The starting design was a 119-residue nanobody with no well-defined place to sit on its target, a putative dimeric alpha-beta barrel from the fungal group leotiomyceta. Every structure and binding outcome here was computed, and nothing was measured.

The target, possibly one domain of the protein: MAAQALKYTVTHYRKPEHTHEEFIKWIVDVHLPLAVPIFKRHGVIGYSLFVTPESLNTGLKEEMSKFRPTWEFADFDCFIEYTLADMGVIKKVMSDPDWPKAIEQQDDWVDMTKALLSVGYSTPYLLETGEVVNLSK

The starting nanobody: QVQLVESGGGLVQAGGSLRLSCGASGTTEDFYWQGWYRQASGKQRELVASINSEGVTTYADSVKGRFTISRDNAKNTVYLQMNSLKPEDTAVYYCKAYDMFGLLYLSYWGQGTQVTVSS

Backbone model:
């Protein structure tokens, strides 16, 4: 079997002076245009942004708390997933001479005191096409 | 606790030179990027120069060829040599360091040092 790519994930929280919508717009319109070329240059295989609007999170919490009063609910603004061949790619990105420019506004937008990180693998079993994969046999 | 302290600012005639220093104190690991930012009155803070732990440098176009960033790892100090100064270089200059942790970092700022270039 081919070697499975790693998923490296990071949650992001906005600074309180910004709205959720302003924060996501900054990521997409300002940060990513500078960062994505650097990701490509050093072999980041994939980057995806899972956006968690407050209204959806609040709705979920309201409905599920009726049944599970002890459950915790995520409150990050977005969840980033990198797809990497190995974790060494992260160091190459961070060492790129264009990287300081890509992150120069980060202190104005991101609450850097909060993050959850993980590293792992993602195996699909049901594709968006409806196809079932990696099961049986 | 990490603290960054800038020094070396002041008043200088156009065409002159200044050398800024940024010393770091507290319990730290090596910063992977350290640099200088400046903010002129009424303007946004902008990157001037940065250096990483491998010695890779980057400069704003407006200062290339006039400013040189360097570091002394033994003293945990970063320097900005500013030559051929122009009145438009007048600003508060801030030292910034990034503590490495994946693609997430904590950043630290100094209090700033004023550079004033008279014509």
């Amino acid at each position: 079997m081919a070697a499975q790519a790693l998923k490296y994930t990071v949650t992001h929280y906005r600074k309180p002076e910004h709205t959720h919508e302003e924060f996501i717009k900054w990521i997409v319109d300002v940060h990513l245009p500078l960062a994505v070329p650097i990701f490509k240059r050093h072999g980041v295989i994939g980057y995806s942004l899972f956006v968690t609007p407050e209204s959806l999170n609040t709705g979920l919490k309201e409905e599920m708390s009726k049944f599970r009063p002890t459950w915790e609910f995520a409150d990050f603004d977005c969840f980033i997933e990198y797809t990497l061949a190995d974790m060494g790619v992260i160091k190459k990105v961070m060492s790129d001479p264009d990287w300081p420019k890509a992150i120069e506004q980060q202190d104005d937008w991101v609450d850097m005191t909060k993050a959850l990180l993980s590293v792992g693998y993602s195996t699909p079993y049901l594709l968006e096409t409806g196809e079932v994969v990696n099961l049986s046999k | 606790q990490v603290q960054l302290v800038e020094s070396g600012g002041g008043l200088v005639q156009a065409g002159g030179s200044l050398r800024l220093s940024c010393g770091a104190s507290g319990t730290t690991e090596d910063f992977y990027w350290q640099g200088w930012y400046r903010q002129a009155s009424g303007k946004q803070r902008e990157l001037v120069a940065s250096i990483n732990s491998e010695g890779v440098t980057t400069y704003a176009d407006s200062v290339k060829g006039r400013f040189t960033i360097s570091r002394d790892n033994a003293k945990n100090t970063v320097y900005l040599q500013m030559n051929s100064l122009k009145p438009e270089d007048t600003a508060v200059y801030y030292c910034k360091a990034y503590d490495m942790f994946g693609l997430l970092y904590l950043s630290y700022w100094g209090q700033g040092t004023q550079v004033t270039v008279s014509s």

Residues are numbered sequentially along each chain, without an antibody numbering scheme. All mutations were in the nanobody, and each mutant was built on and compared with the baseline, the best design up to that point.

Y32F+Y98W+L104I was predicted to be neutral. It removed a hydroxyl in CDR1, enlarged an aromatic ring in CDR3 and swapped a leucine for its isomer. These conservative changes left the nanobody as unsettled as before, and the starting design remained the baseline.

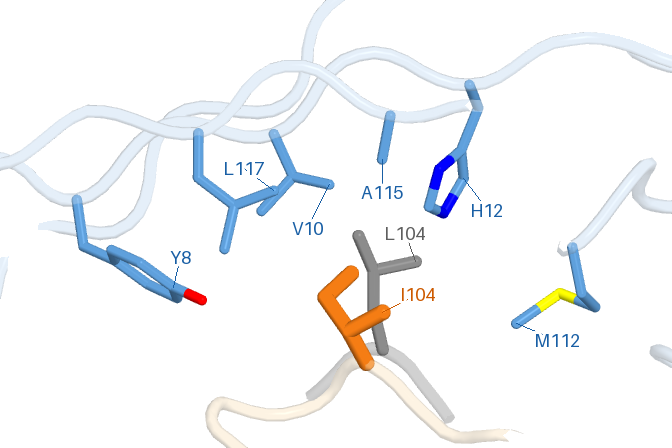
L104I near target Tyr8, Val10 and His12, with the old side chain in gray, the new one in orange and target residues in blue. The close-ups each come from a single predicted structure, whose polar contacts are dashed; the text counts only contacts that most of the models share.

W33M ranked worse. A flexible methionine replaced the broad, rigid tryptophan in CDR1, but neither version docked convincingly, so there were no dependable contacts to explain the drop.

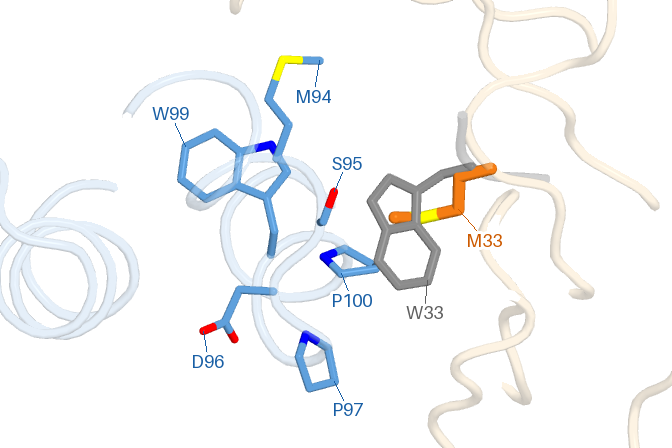
W33M beside the target stretch from Met94 to Pro100.

S50M+V56W+T58L was predicted to impair binding. All three mutations added hydrophobic bulk to CDR2. The placement stayed uncertain, and no single mutation could be blamed.

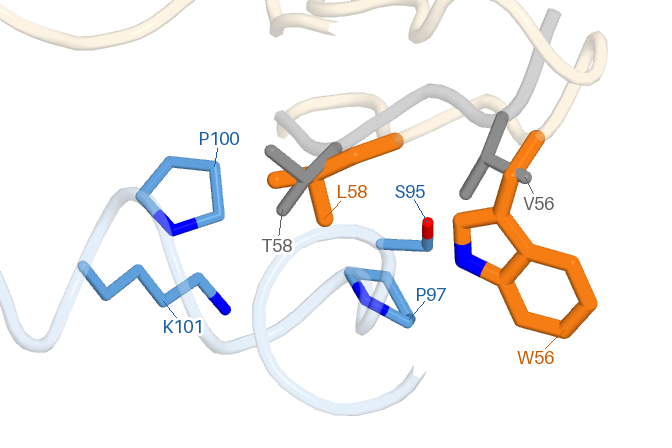
V56W and T58L with target Ser95, Pro97, Pro100 and Lys101.

Q34M+M100F+L104E was predicted to improve binding, and it gave the nanobody a defined pose. In CDR3, the new Phe100 lay against target Met94, Trp99 and Ile103, a hydrophobic patch well suited to an aromatic ring. Nanobody Glu104 grazed the strand residues Tyr8, Val10 and His12 of the target, while Met34 in CDR1 made no consistent contact. Phe100 had the most obvious role, though the three arrived together and the credit could not be divided. This mutant became the baseline.

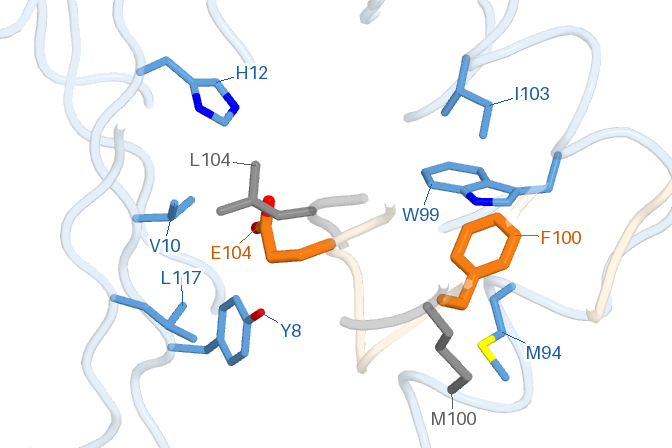
M100F and L104E among target Tyr8, Val10, His12, Met94, Trp99 and Ile103.

Y32R+L103F+Y105F was expected to reduce affinity. In CDR1, Tyr32 had rested on target Met94 and Ser95. Arginine gave up the Met94 contact and, although it hydrogen-bonded to Ser95, brought a positive charge close to target Lys91. In CDR3, Phe103 kept the leucine's contacts with target Tyr82, Ile90 and Val93, adding Leu84 and both packing and a backbone hydrogen bond with Tyr8. Phe105 touched target Ile103, Gln106 and Met112 just as the tyrosine had. Nanobody Asn52 also gained a hydrogen bond to the Ser95 backbone. Charge repulsion may have outweighed the additions, but that mutation was not tested alone.

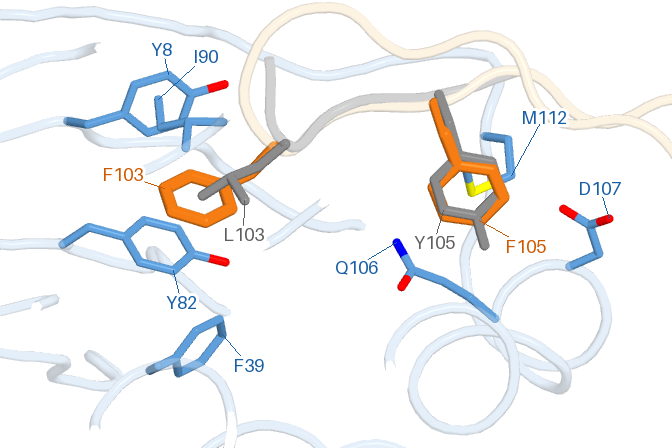
L103F and Y105F with target Tyr8, Tyr82, Ile90, Gln106 and Met112.

E104I ranked worse. The nanobody's glutamate had only brushed target Tyr8, Val10 and His12, yet with isoleucine there the pose became unreliable. Such light contacts did not explain the result, but it suggested that L104E had contributed to the earlier gain. The baseline kept its glutamate.

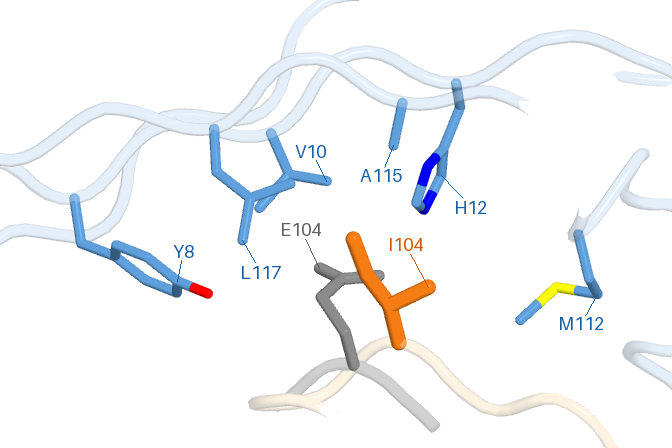
E104I facing target Tyr8, Val10, His12 and Leu117.

Y98L left the ranking about where it was. The CDR3 tyrosine had packed against target Ile103, which the shorter leucine hardly reached, while nanobody Thr58 picked up a contact with target Pro100. The ring appeared to be dispensable, but with nothing gained overall, Tyr98 stayed.

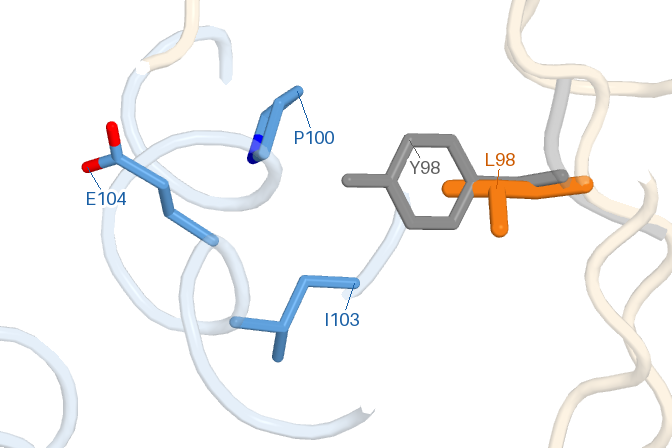
Y98L next to target Pro100, Ile103 and Glu104.

F31G+Y32L+V56E was predicted to diminish binding sharply, and the complex lost its defined arrangement. In CDR1, Phe31 had made no lasting contact, while Tyr32 had covered target Met94 and Ser95. In CDR2, Val56 had leaned on target Pro97. A loop loosened by glycine, a lost aromatic surface and a charge beside a nonpolar proline were all plausible causes.

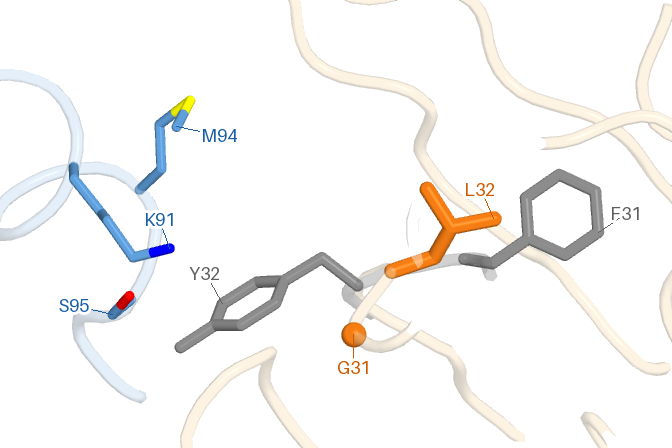
F31G and Y32L near target Lys91, Met94 and Ser95.

T58A was predicted to be beneficial. This CDR2 position touched target Pro97 both before and after, so no new contact accounted for the gain. Trimming threonine to a methyl group may have let the proline sit more comfortably against the nanobody. Ala58 joined the baseline.

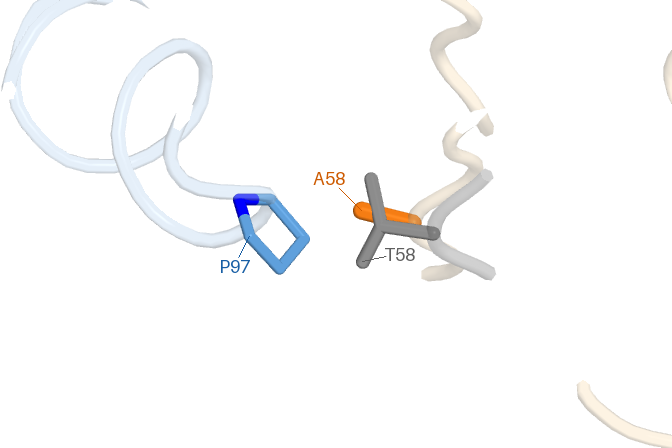
T58A against target Pro97.

N52G+Y98W+S107T ranked far worse, with no trustworthy pose. Asn52 in CDR2 had only skimmed target Ser95. In CDR3, Tyr98 had packed on target Ile103, and Ser107 had hydrogen-bonded to target Asp107. Threonine retains a hydroxyl but adds a branch that might have disturbed that bond, although the larger tryptophan or the more flexible glycine could equally have been responsible.

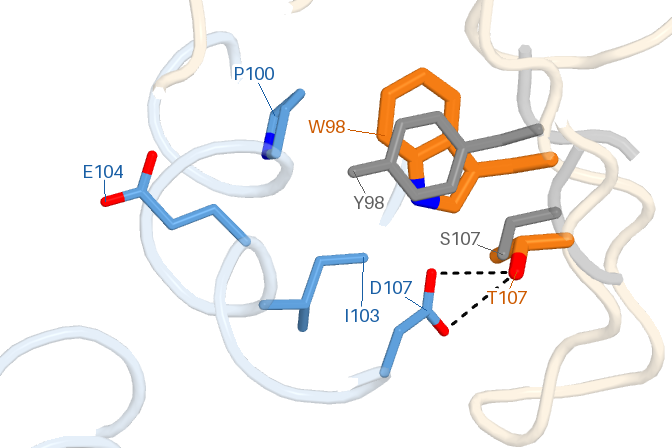
Y98W and S107T with target Pro100, Ile103, Glu104 and Asp107.

E54M was predicted to be deleterious. Neither side chain at this CDR2 position held a steady contact. Elsewhere, nanobody Tyr32 gained a hydrogen bond to target Ser95 and nanobody Glu104 packed on target Val10 and Leu117, so the contacts did not explain the decline. Losing a negative charge in the neighborhood of target Lys91 was one possibility.

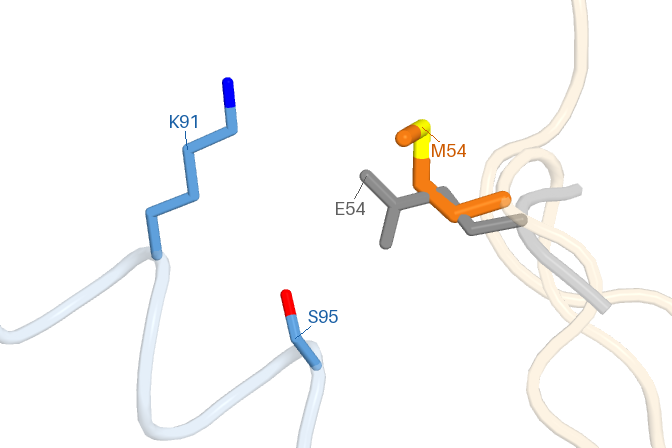
E54M with target Lys91 and Ser95.

A58V was expected to reduce affinity. Valine still met target Pro97, but the rest of the interface shifted. Nanobody Tyr32 and Glu54 reached target Lys91, the latter through a salt bridge, and nanobody Leu106 met target Met112. Meanwhile, framework Leu47 lost its packing on target Pro100 and its backbone hydrogen bond to target Glu104, and nanobody Tyr105 lost its bond to target Asp107. Valine is branched like threonine, and both ranked below alanine, suggesting that this spot had little spare room.

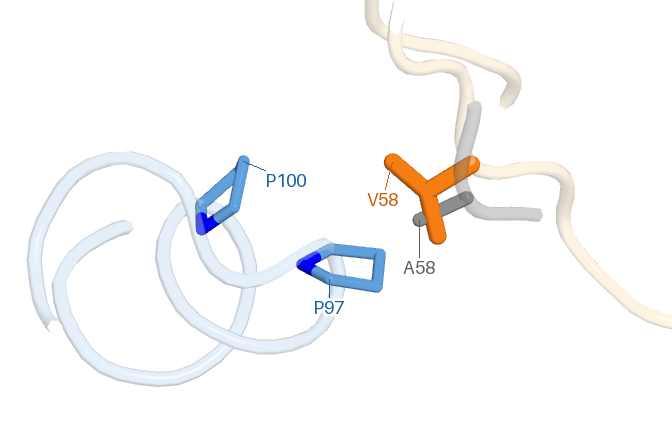
A58V beside target Pro97 and Pro100.

W33F was predicted to impair binding severely. The CDR1 tryptophan had donated a hydrogen bond to the backbone of target Met94 while spreading across Ser95, Asp96, Pro97 and Pro100. Phenylalanine has a smaller ring and no NH donor, and with it the nanobody no longer settled into a clear position. Being aromatic was apparently not enough.

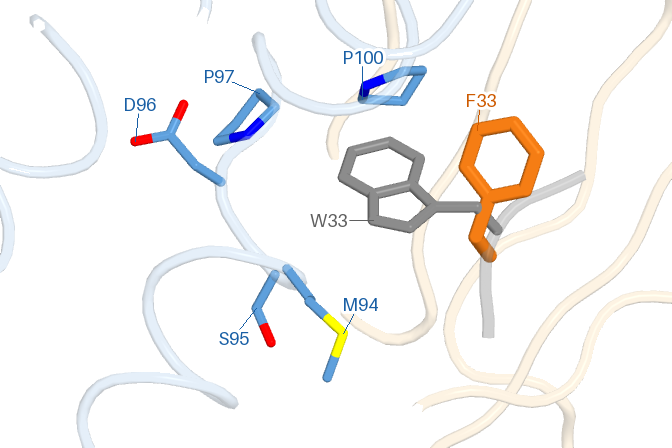
W33F with target Met94, Ser95, Asp96, Pro97 and Pro100.

F101V was predicted to boost binding greatly. Neither phenylalanine nor valine at this CDR3 position touched the target consistently, and the gains appeared elsewhere. Nanobody Leu103 reached target Met94, nanobody Glu104 packed on target Val10, and framework Tyr37 hydrogen-bonded to the backbone of target Glu104. The effect was probably indirect, with the smaller side chain allowing the loop to seat better. Val101 was carried into the baseline.

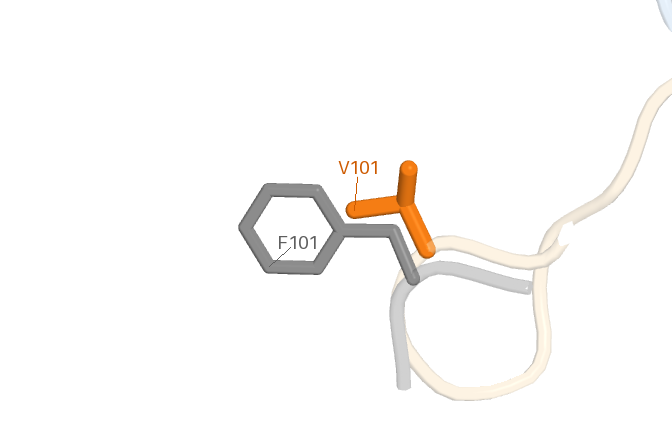
F101V, with no target residue near enough to be drawn.

W33H ranked far worse. Histidine kept the hydrogen bond to the backbone of target Met94 and added bonds to the backbones of Ser95 and Asp96. It still packed on Ser95 and Pro100, but no longer on Asp96 or Pro97. Nanobody Leu103 and Tyr105 gained contacts with target Met87 and Met94 respectively, while Tyr32 left Met94, Ala58 left Pro97 and Tyr37 lost its new hydrogen bond. Methionine, phenylalanine and histidine had all fallen short of tryptophan, implying that its large, flat surface mattered and that extra hydrogen bonds could not replace it.

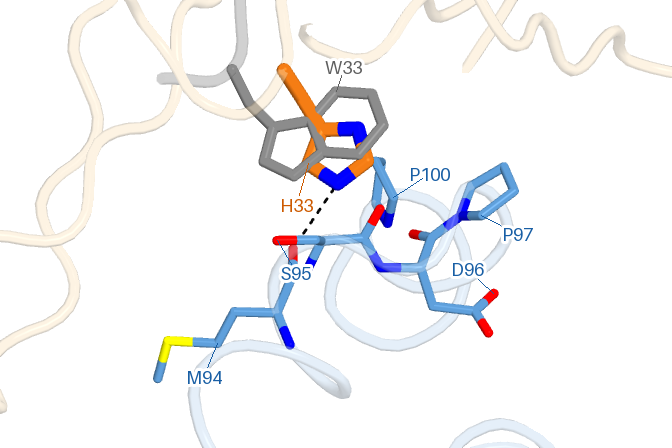
W33H along target Met94, Ser95, Asp96, Pro97 and Pro100.

Y32W+L103I+S107Y was predicted to be strongly deleterious and left the docking uncertain. It altered three working contacts: Tyr32 on target Met94 and Ser95, Ser107 on target Asp107, and Leu103 in a hydrophobic pocket formed by target Tyr82, Ile90, Val93, Met94 and Trp99. Isoleucine branches closer to the backbone and may have fitted that pocket poorly, but the two enlarged side chains were also suspects.

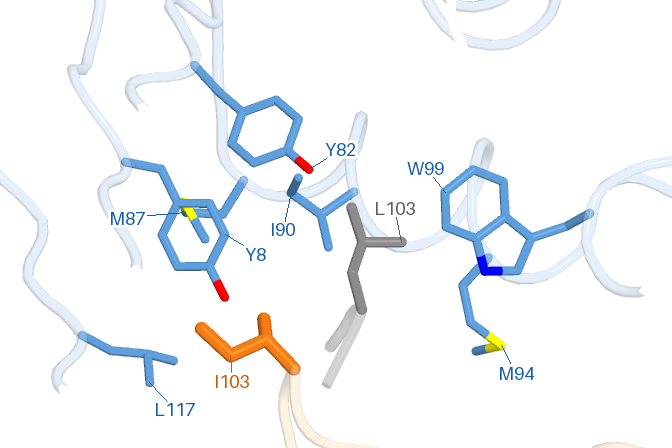
L103I, laid onto the baseline's pose, among target Tyr82, Ile90, Met94 and Trp99.

S107L was expected to reduce affinity by a large margin. Leucine could not replace the CDR3 serine's hydrogen bond to target Asp107, and no reliable pose remained. The earlier mutants carrying threonine or tyrosine here had also fared badly despite keeping a hydroxyl. Both had other mutations, but the pattern was consistent with a need for a side chain that is small as well as polar.

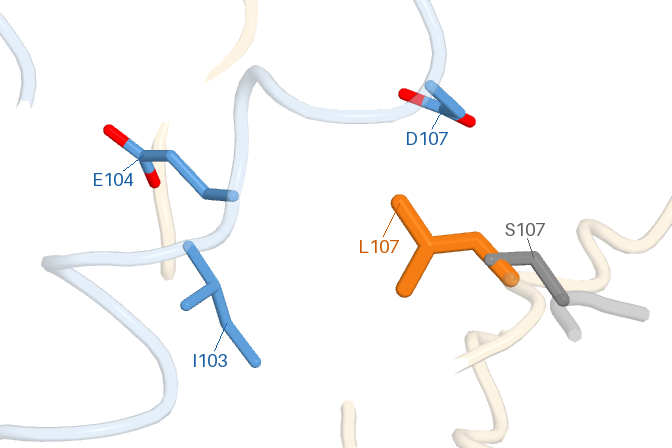
S107L near target Ile103, Glu104 and Asp107.

The best design overall carried Q34M+T58A+M100F+F101V+L104E. It ranked far better than the start and had a well-defined predicted interface.

Its sequence: QVQLVESGGGLVQAGGSLRLSCGASGTTEDFYWMGWYRQASGKQRELVASINSEGVTAYADSVKGRFTISRDNAKNTVYLQMNSLKPEDTAVYYCKAYDFVGLEYLSYWGQGTQVTVSS

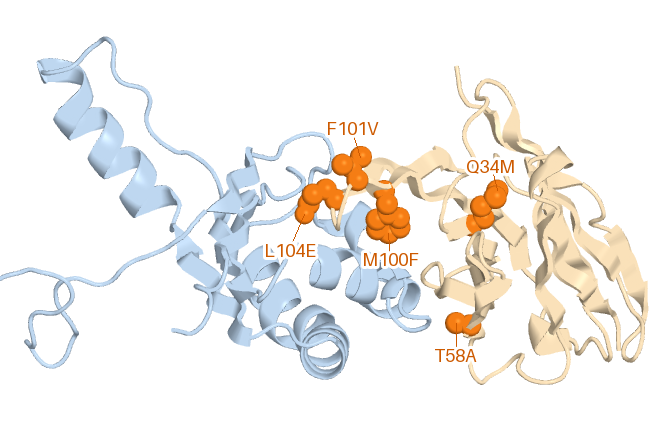
The final complex, with the target in pale blue, the nanobody in pale orange and the side chains that differ from the start as orange spheres.

On this target, the predictions favor a binder that covers the mostly helical surface from Ile90 to Asp107 and reaches the neighboring strands. Nanobody position 33 calls for tryptophan, bonding to the target's Met94 backbone and lying across Pro97 and Pro100. Nanobody Phe100 and Leu103 fill the hydrophobic area around target Met94 and Trp99, flanked by tyrosines at 32 and 105. Target Asp107 is met by polar partners: a salt bridge from nanobody Lys96 and hydrogen bonds from Tyr105, Ser107 and Trp109. Framework Tyr37 and Leu47 hold target Glu104.

Elsewhere on the nanobody, the predictions prefer alanine at 58, valine over phenylalanine at 101, and glutamate at 54 and 104, while position 98 tolerates leucine. They argue against a smaller side chain at 33, a branched one at 58, a bulky hydrophobic one at 107 and, less certainly, a positive charge near target Lys91.